Mutations of a minibinder against a Polyangiales peptidyl-tRNA hydrolase

The binder covered a surface of helices and connecting loops on the target, an archaeal-type peptidyl-tRNA hydrolase from Polyangiales. The surface combined a region of histidines and hydrophobic side chains with a stretch bearing both arginine and glutamate. All structures were models, and computation alone decided whether a mutation strengthened, weakened or maintained binding.

Target sequence: MDASDGLDDAALWAAFTGKTLTHAQWTHRAHLRVAWLHLSRWSLDEAHLRMRAAIIRLNEVHGLEETPARGYFETLTRVWLVLVAAARRERACASSLAFLHAFPSLLDREAPLRFYTRERLMSAHARSVWVEPDRAPLPEP

Starting binder, 65 residues: GKEPAFPDDEFQVYVKDKDDDDGADAVAVSEKFTSEEEAQKAFDKIKAENPDDSLKFMLWNLNLW

Modelled complex:
């Protein structure tokens, strides 16, 4: 049972924006749901800007120290937003949980590796700025 | 298949030849760790035990988000 599944969209949004979402609740499913919620309200670029700031602050609240292998990754975050946006364009959903049910492939945490080698995706450069995929083009958002 | 360490991060040490192209797969050379500190210790030990200038070692978080 995923720790975030008990939160409906309103509760998840309030916990995320209010920084009361616990580290245990900040799961892959929670990341995707929060991404979906942002994209339901804003363009891809604005959603990314807002999530960048919020993830960095939430990580600080959770006591996360940034390391080469841990923390906020710019390219990786954009990749996930593009994948969620593309899926949202394919099918409208009434809630973020319904969205995850409709697109179970997004639950594969290795989905970005379809488009990037791990070496590029996890590089210091890709962590700091957007870099283009090296395996296959990303879908249209 | 894939490691299901949800919601926990998992870390693993990888190696490749520096001269391999960017598309060449790196090879896992450690067990998986849920502690970055323990993974870093493994990385340092493996790198020290393999002082071959042609090798590139990476410590990767398997949780991609």
């Amino acid at each position: 049972m995923d720790a975030s599944d008990g939160l409906d969209d309103a509760a998840l949004w309030a916990a995320f924006t209010g920084k009361t979402l616990t580290h245990a609740q900040w799961t892959h499913r929670a990341h995707l749901r929060v991404a979906w919620l942002h994209l339901s309200r804003w363009s891809l670029d604005e959603a990314h800007l807002r999530m960048r700031a919020a993830i960095i602050r939430l990580n600080e609240v959770h006591g996360l120290e940034e390391t080469p292998a841990r923390g906020y990754f710019e390219t990786l975050t954009r990749v996930w937003l593009v994948l969620v946006a593309a899926a949202r364009r394919e099918r409208a959903c009434a809630s973020s949980l319904a969205f995850l049910h409709a697109f179970p492939s997004l639950l594969d945490r290795e989905a970005p590796l379809r488009f990037y080698t791990r070496e590029r995706l996890m590089s210091a450069h890709a962590r700091s700025v957007w870099v283009e995929p090296d395996r296959a083009p990303l879908p249209e958002p | 298949g894939k490691e299901p360490a949800f919601p926990d991060d998992e870390f693993q040490v990888y190696v490749k030849d520096k001269d391999d192209d960017d598309g060449a797969d790196a090879v896992a050379v450690s067990e998986k760790f849920t502690s970055e500190e323990e993974a870093q210790k493994a990385f340092d030990k493996i790198k020290a035990e393999n002082p071959d200038d042609s090798l590139k070692f990476m410590l990767w978080n398997l949780n991609l988000w």

In the starting model, the binder's N-terminal loop lay against target Thr27 and His28, and its C-terminal tail reached target His31, Leu76 and Trp80. Its strands faced target Ala69 and the helix carrying Arg118, Glu119 and Met122. Each variant was made from, and compared with, the parent sequence, meaning the best design up to that point. Every mutation was in the binder.

1. L59P altered the binder's second strand, where Leu59 only grazed target Ala69. The mutation was predicted to be deleterious and was discarded. The variant could not be placed on the target with confidence. Since leucine had made so little contact, the likelier cause lay within the binder: proline lacks an amide hydrogen and restricts the backbone, which suits a strand poorly.

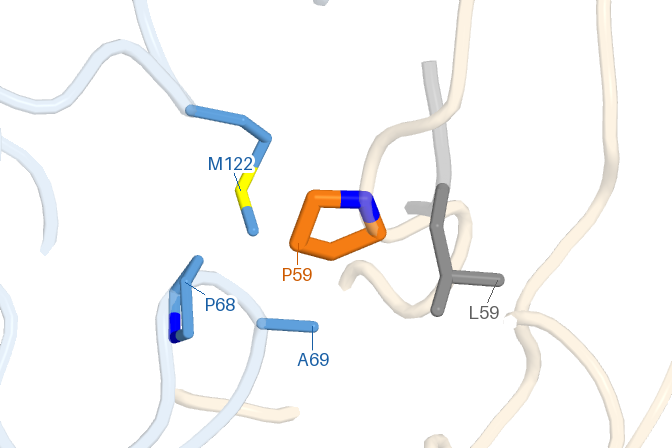
L59P overlaid on the parent's pose near target Pro68, Ala69 and Met122, with the old side chain in gray, the new one in orange and target residues in blue. The close-ups each come from a single predicted structure, whose polar contacts are dashed; the text counts only contacts that most of the models share.

2. W60Q changed the next residue of that strand, a tryptophan resting against target Arg118, Glu119 and Met122. The prediction was neutral, and the parent sequence stayed. Gln60 still reached Arg118 and Met122, but the binder shifted. Binder Leu64 lost its backbone hydrogen bond to target Trp80 and its contact with Leu113, while meeting Phe73. Binder Tyr14 and Asn63 picked up target Arg118 and Arg109, respectively. These gains and losses may have roughly cancelled.

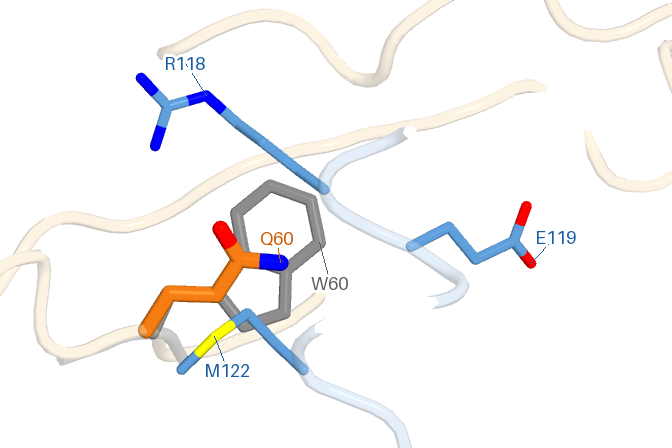
W60Q with target Arg118, Glu119 and Met122.

3. W60Y exchanged the same indole, lying over target Arg118, Glu119 and Met122, for a phenol. Affinity was expected to be essentially unchanged, so tryptophan was retained. Tyr60 touched the same target residues, suggesting that a smaller ring could cover this patch. Elsewhere, new contacts included a salt bridge from binder Glu10 to target Arg109 and a hydrogen bond from binder Trp65 to target His28, while binder Leu64 left target Leu113.

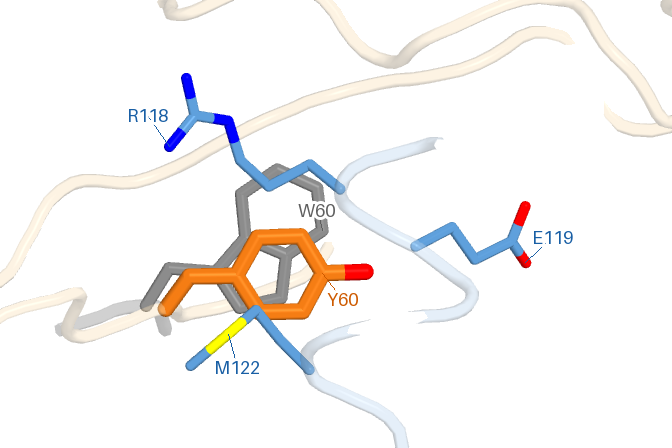
W60Y with target Arg118, Glu119 and Met122.

4. E3Q removed a charge from the binder's N-terminal loop, where Glu3 had no persistent partner on the target. This was a predicted gain, and the variant became the parent sequence. Gln3 lay against target Glu65 and hydrogen-bonded to its backbone. Further along the loop, binder Phe6 gained target His23 and Leu64, and binder Asp9 formed a salt bridge with target Arg70. A neutral amide could presumably approach Glu65 where a carboxylate was repelled, letting more of the loop settle onto the surface.

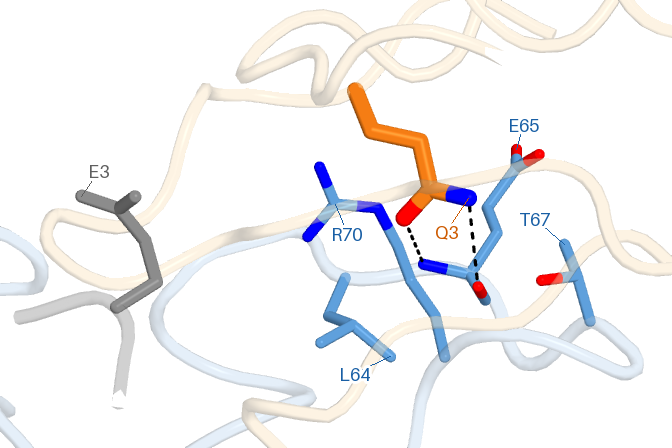
E3Q with target Leu64, Glu65, Thr67 and Arg70, the earlier binder superimposed on the new pose.

5. W60E put an acid in place of the binder tryptophan that covered target Arg118, Glu119 and Met122. The change was expected to hurt and was not kept. No reliable bound arrangement emerged. Although Arg118 offered a possible charge partner, the carboxylate would also have sat near Glu119 and the nonpolar Met122. The similarly sized glutamine had been tolerated in the earlier parent, which pointed to charge as the problem.

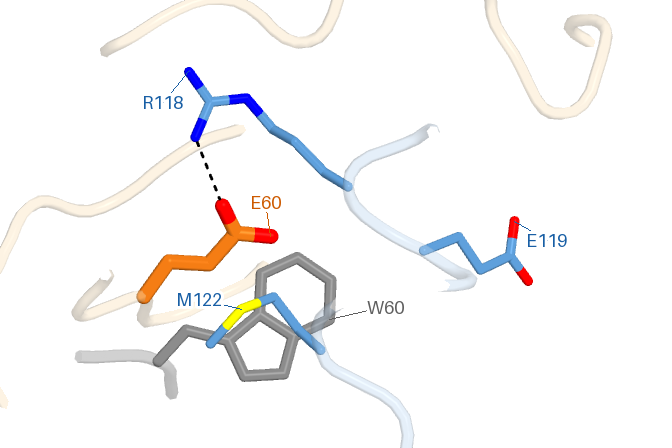
W60E with target Arg118, Glu119 and Met122.

6. D25Y replaced a binder loop aspartate that, in the current parent, touched target Thr117 and Arg118, hydrogen-bonded to the backbone of Arg118 and Glu119, and formed a salt bridge with Arg135. A loss of affinity was predicted, and Asp25 stayed. The model gave no dependable position for this variant. A small carboxylate can accept hydrogen bonds from backbone amides while pairing with arginine, and a bulky, neutral tyrosine probably could not do both jobs.

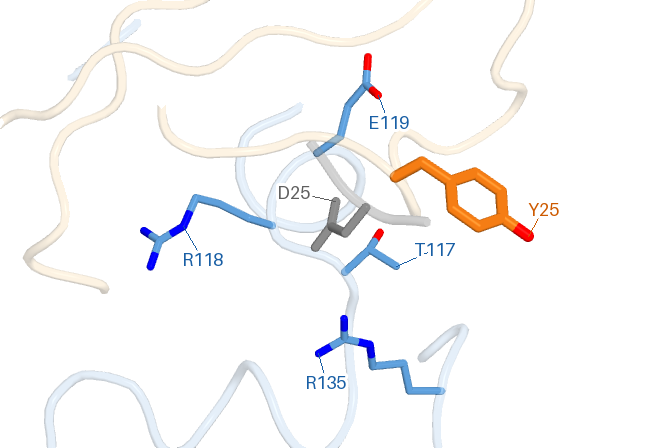
D25Y with target Thr117, Arg118, Glu119 and Arg135.

7. W65V shortened the binder's last side chain. Trp65 nestled among target His28, His31, Leu32, Ala35, Met51, Thr77 and Trp80, with a hydrogen bond to His28 and others from its backbone to Phe73 and Thr77. The mutation was predicted to be deleterious, though with some doubt, and was set aside. Val65 kept contact only with His28 and His31. It seemed too short to fill the largely hydrophobic site, and it had no counterpart to the indole's hydrogen bond donor.

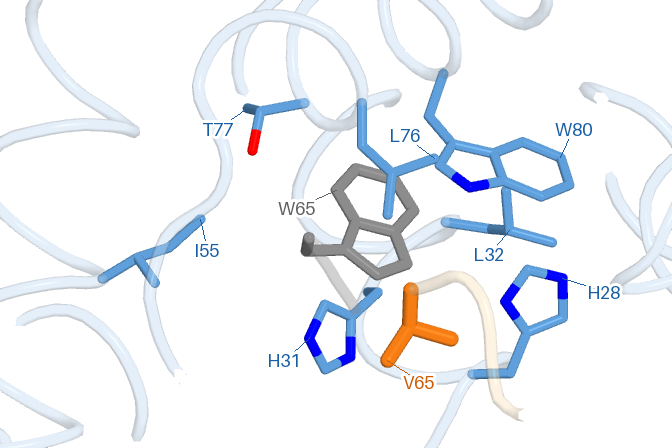
W65V with target His28, His31, Leu32, Ile55, Leu76, Thr77 and Trp80.

8. Y14D introduced an acid into the binder's first strand, where Tyr14 leaned on target Arg118 and hydrogen-bonded to it. The variant was expected to reduce affinity, leaving the parent sequence in place. Its placement on the target was uncertain. Aspartate might have seemed a natural partner for arginine, but it has far less reach than tyrosine, offers no ring for the arginine to lie against, and is poorly suited to strands. Any of these could have contributed.

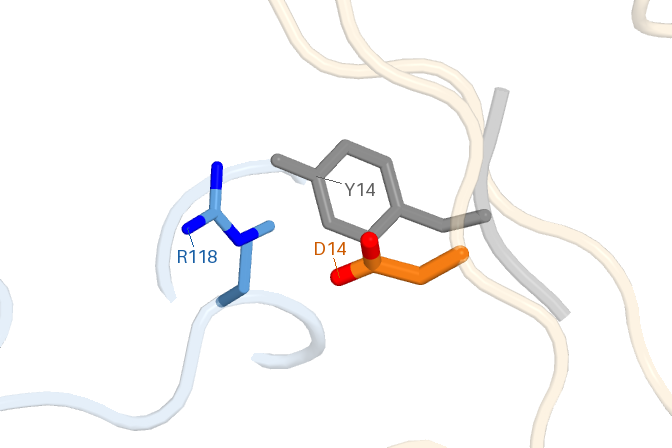
Y14D with target Arg118.

9. D8Q returned to the binder's N-terminal loop. Asp8 hydrogen-bonded to the backbone of target His28 and touched Arg109, to which its own backbone was also hydrogen-bonded. Neither a gain nor a loss was predicted, and the mutation was not adopted. Gln8 kept the backbone bond to Arg109 and found the backbone of target Ala24 instead of His28. Binder Gln3 gained a hydrogen bond to target Arg70, while binder Ala5 lost its bond to His23 and Pro7 moved off Ala24 and Thr27. The loop apparently traded one set of contacts for a comparable one.

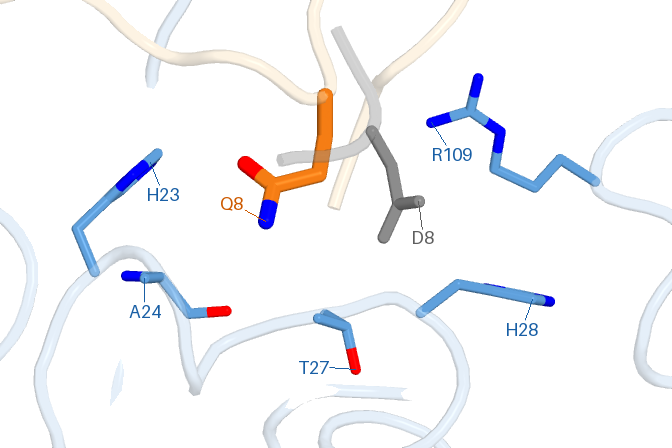
D8Q with target His23, Ala24, Thr27, His28 and Arg109.

10. W60F placed a plain phenyl ring where binder Trp60 met target Arg118, Glu119 and Met122. It was predicted to be beneficial and was carried forward alongside E3Q. Phe60 contacted Arg118 and Met122 but no longer Glu119. Binder Met58 now lay against target Arg118 and Glu119, and binder Asp25 gained a salt bridge to Arg118. A compact, wholly nonpolar ring may have suited Met122 while letting its neighbors close in. Tyrosine had given no such gain, perhaps because of its hydroxyl, although it was tried in a different parent.

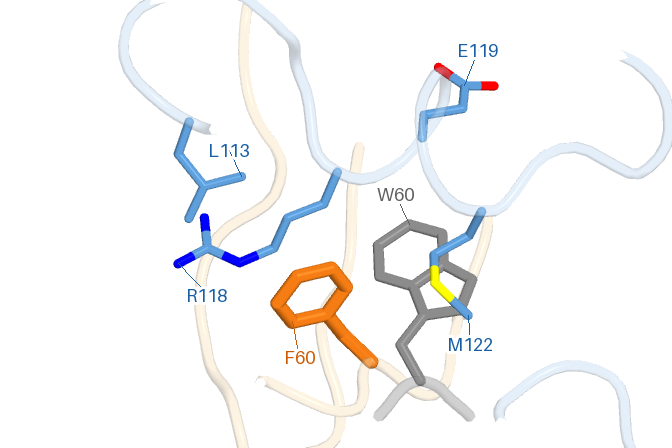
W60F with target Leu113, Arg118, Glu119 and Met122.

11. E10S shortened and neutralized binder Glu10, a loop residue that formed a salt bridge with target Arg109. The predicted loss was large, and glutamate was kept. Ser10 made no lasting contact with the target. Binder Asp8 took over a salt bridge to Arg109 but gave up its hydrogen bonds to that residue and to His28, and binder Phe6 lost target His62. Glu10 thus appeared to help hold the loop in position, a role that the replacement ion pair did not fill.

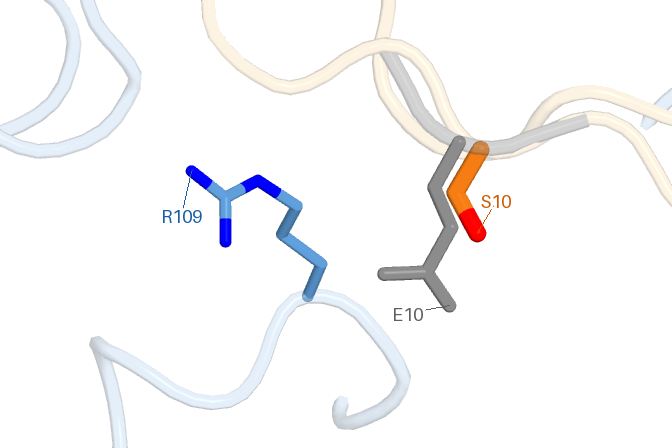
E10S with target Arg109.

12. P4V replaced the binder loop proline that rested on target His23. This was expected to hurt substantially, so the parent sequence was unchanged. Val4 still touched His23, and its backbone made a hydrogen bond to target Arg70. Farther away, binder Met58 lost target Arg118 and binder Leu64 lost target Leu76. The local contacts did not explain so large a drop, but proline's rigidity may have kept the loop in a favorable shape.

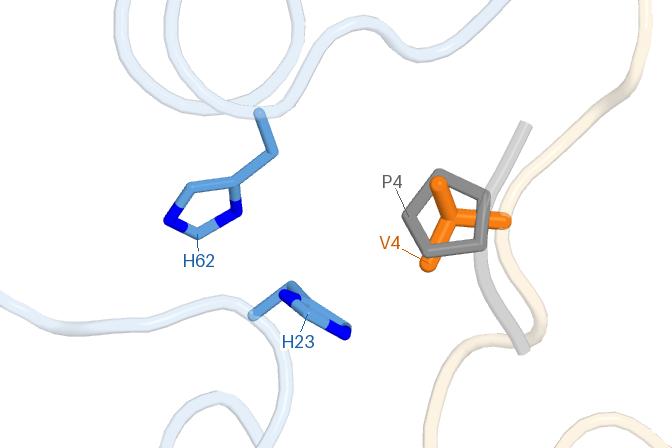
P4V with target His23 and His62.

13. L62Q made a residue in the binder's tail polar, where Leu62 had lain along target Arg109 and Glu110. It was expected to reduce affinity sharply and was rejected. Gln62 hydrogen-bonded to Glu110, but the nonpolar contacts disappeared, and binder Asp25 and Met58 lost their salt bridge and contact, respectively, with target Arg118. Charged side chains have hydrocarbon stems, and covering these with leucine was probably worth more than a hydrogen bond that had to compete with water.

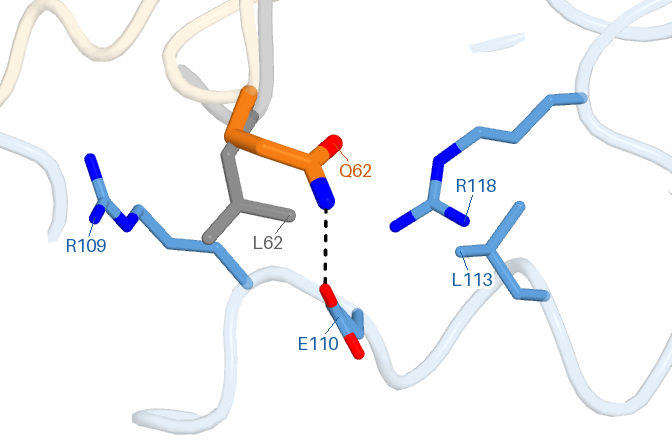
L62Q with target Arg109, Glu110, Leu113 and Arg118.

14. D25L substituted a hydrophobic side chain of similar shape for binder Asp25, which now bridged target Arg118 and Arg135, hydrogen-bonded to the Arg118 backbone and touched Thr117. The variant was predicted to be strongly deleterious and went no further. Leu25 merely brushed Arg135. The distant N-terminal loop also rearranged, with binder Phe6 leaving target His23, His62 and Leu64 for His31. Taken with D25Y, this suggested that the site depended on the carboxylate, and that tyrosine's bulk had not been the only difficulty.

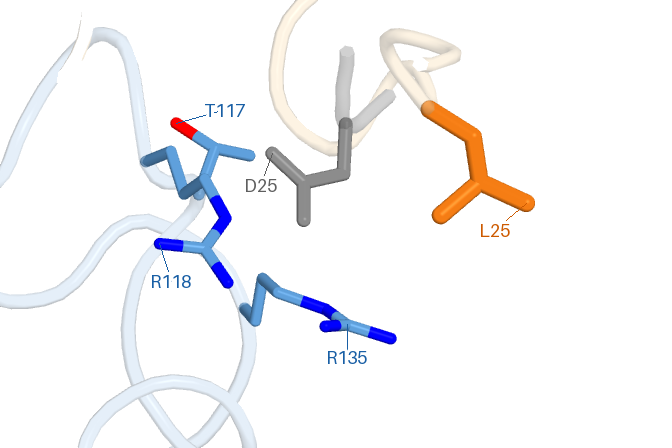
D25L with target Thr117, Arg118 and Arg135.

15. P4F put an aromatic ring in place of binder Pro4, next to target His23. A large loss was predicted, and proline remained. Phe4 did not engage His23 and made only glancing contact with target Arg70, while binder Gln3 no longer lay against target Glu65. Both a small and a large hydrophobic replacement had now fared badly, consistent with a need for proline's constrained backbone.

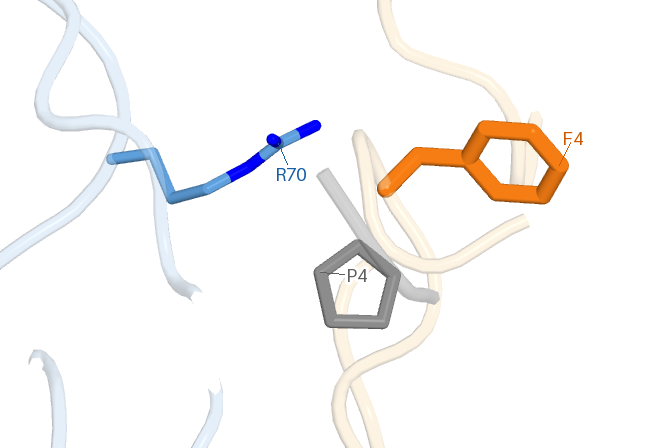
P4F with target Arg70, the earlier binder superimposed on the new pose.

16. F6Y added a hydroxyl to the binder loop ring that sat among target His23, His62, Leu64 and Arg70. The mutation was expected to enhance affinity and joined the parent sequence. Tyr6 kept His23 and Leu64, reached target Trp26 and hydrogen-bonded to His62. Binder Pro4 gained target His62 and Leu64, and binder Asp8 gained target Thr27, although binder Pro7 left His23. The hydroxyl probably helped because it found a histidine partner while the ring kept much of its nonpolar contact.

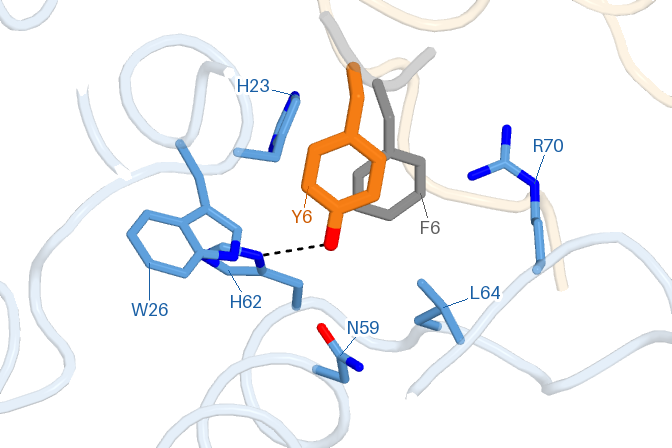
F6Y with target His23, Trp26, Asn59, His62, Leu64 and Arg70.

17. K16R preserved the charge of binder Lys16, which formed a salt bridge from the first strand to target Glu119. The change was expected to hurt, and lysine was retained. Arg16 kept the salt bridge and also lay against Glu119, as did binder Phe60. However, binder Lys56 lost its close fit against Glu119, and binder Asp25 lost its salt bridge to target Arg118. The larger guanidinium group may have crowded a closely fitted cluster of charges.

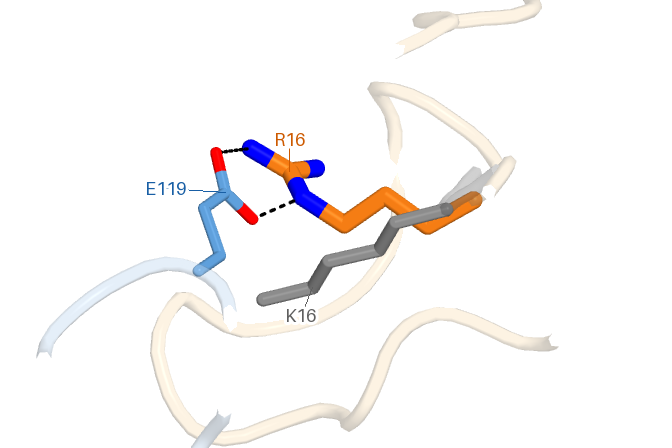
K16R with target Glu119.

18. F60Q retried glutamine at binder position 60, where phenylalanine now touched target Leu113, Arg118 and Met122. The result was a predicted loss, and Phe60 stayed. Gln60 hydrogen-bonded to Arg118 and still touched it and Met122, but did not reach Leu113. Binder Met58 moved off Arg118, and binder Lys56 fitted less closely against Glu119. This agreed with the earlier variants, in which glutamine had only matched tryptophan and phenylalanine had surpassed it, plausibly through a better nonpolar fit.

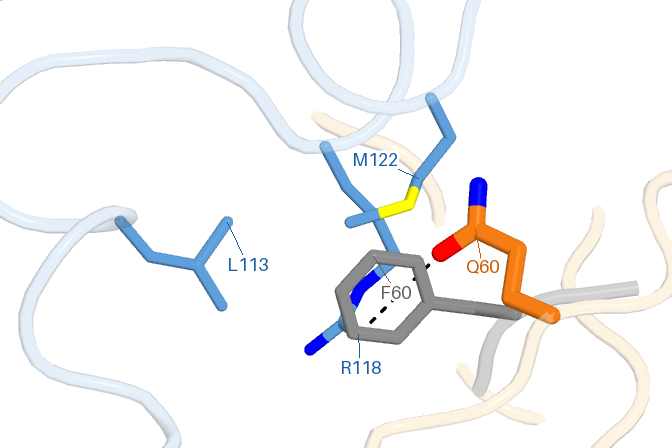
F60Q with target Leu113, Arg118 and Met122.

19. A24V enlarged a binder loop alanine that made marginal contact with target Thr117. It was predicted to be neutral and was not incorporated. Val24 remained just as peripheral. The backbone of binder Gly23 gained a hydrogen bond to target Arg135, and target His62 fitted more closely against binder Tyr6 while losing Pro4. Unlike its neighbor Asp25, this side chain seemed to contribute little to the interface.

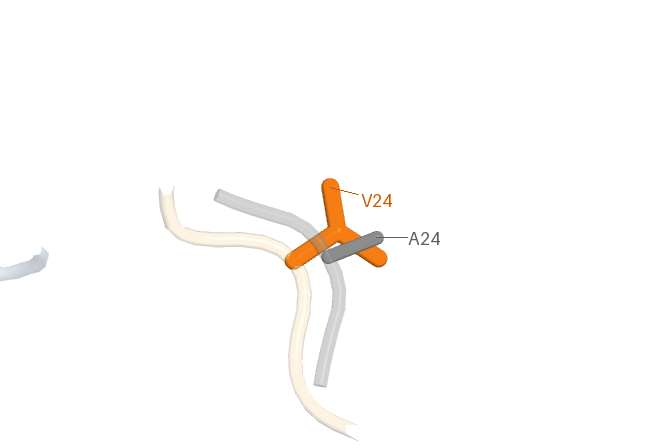
A24V in the binder loop, with no target residue near enough to be drawn.

The best design overall was E3Q/F6Y/W60F. It was predicted to bind far better than the starting sequence, and its interface was modelled with confidence.

Final binder: GKQPAYPDDEFQVYVKDKDDDDGADAVAVSEKFTSEEEAQKAFDKIKAENPDDSLKFMLFNLNLW

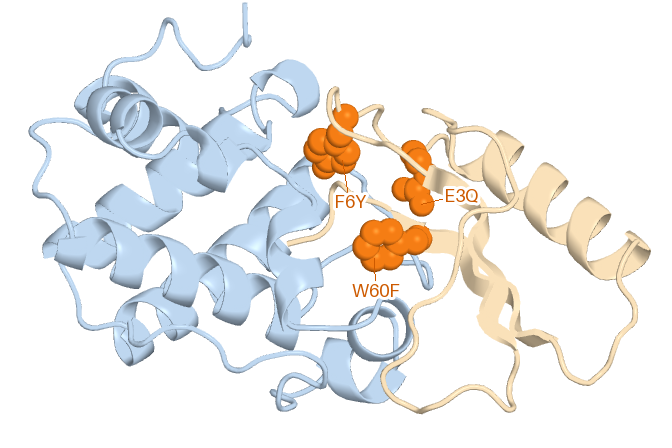
The final complex, with the target in pale blue, the binder in pale orange and the side chains changed by E3Q/F6Y/W60F as orange spheres.

For the binder's N-terminal loop, the predictions favored a neutral amide at position 3 beside target Glu65, a rigid proline at 4, a tyrosine at 6 that could hydrogen-bond to target His62, and a glutamate at 10 to reach target Arg109. Around target Arg118, they favored binder Tyr14, an aspartate at 25 that also paired with target Arg135, and a compact nonpolar ring at 60 against target Leu113 and Met122. Lysine was preferred to arginine at binder position 16, opposite target Glu119. In the tail, they favored leucine at 62 along target Arg109 and Glu110 and, less certainly, tryptophan at 65 in the site lined by target His31 and Trp80. Binder positions 8 and 24 tolerated the replacements tried.

The predictions argued against acids at binder positions 3, 14 and 60, proline in the strand at 59, and removal of the acids at 10 and 25. They also disfavored exchanging a well-fitted nonpolar side chain for a polar one. On this surface, an added hydrogen bond was predicted to help when the surrounding contacts largely survived, as with Tyr6, but not when it came at their expense, as with Gln60 and Gln62.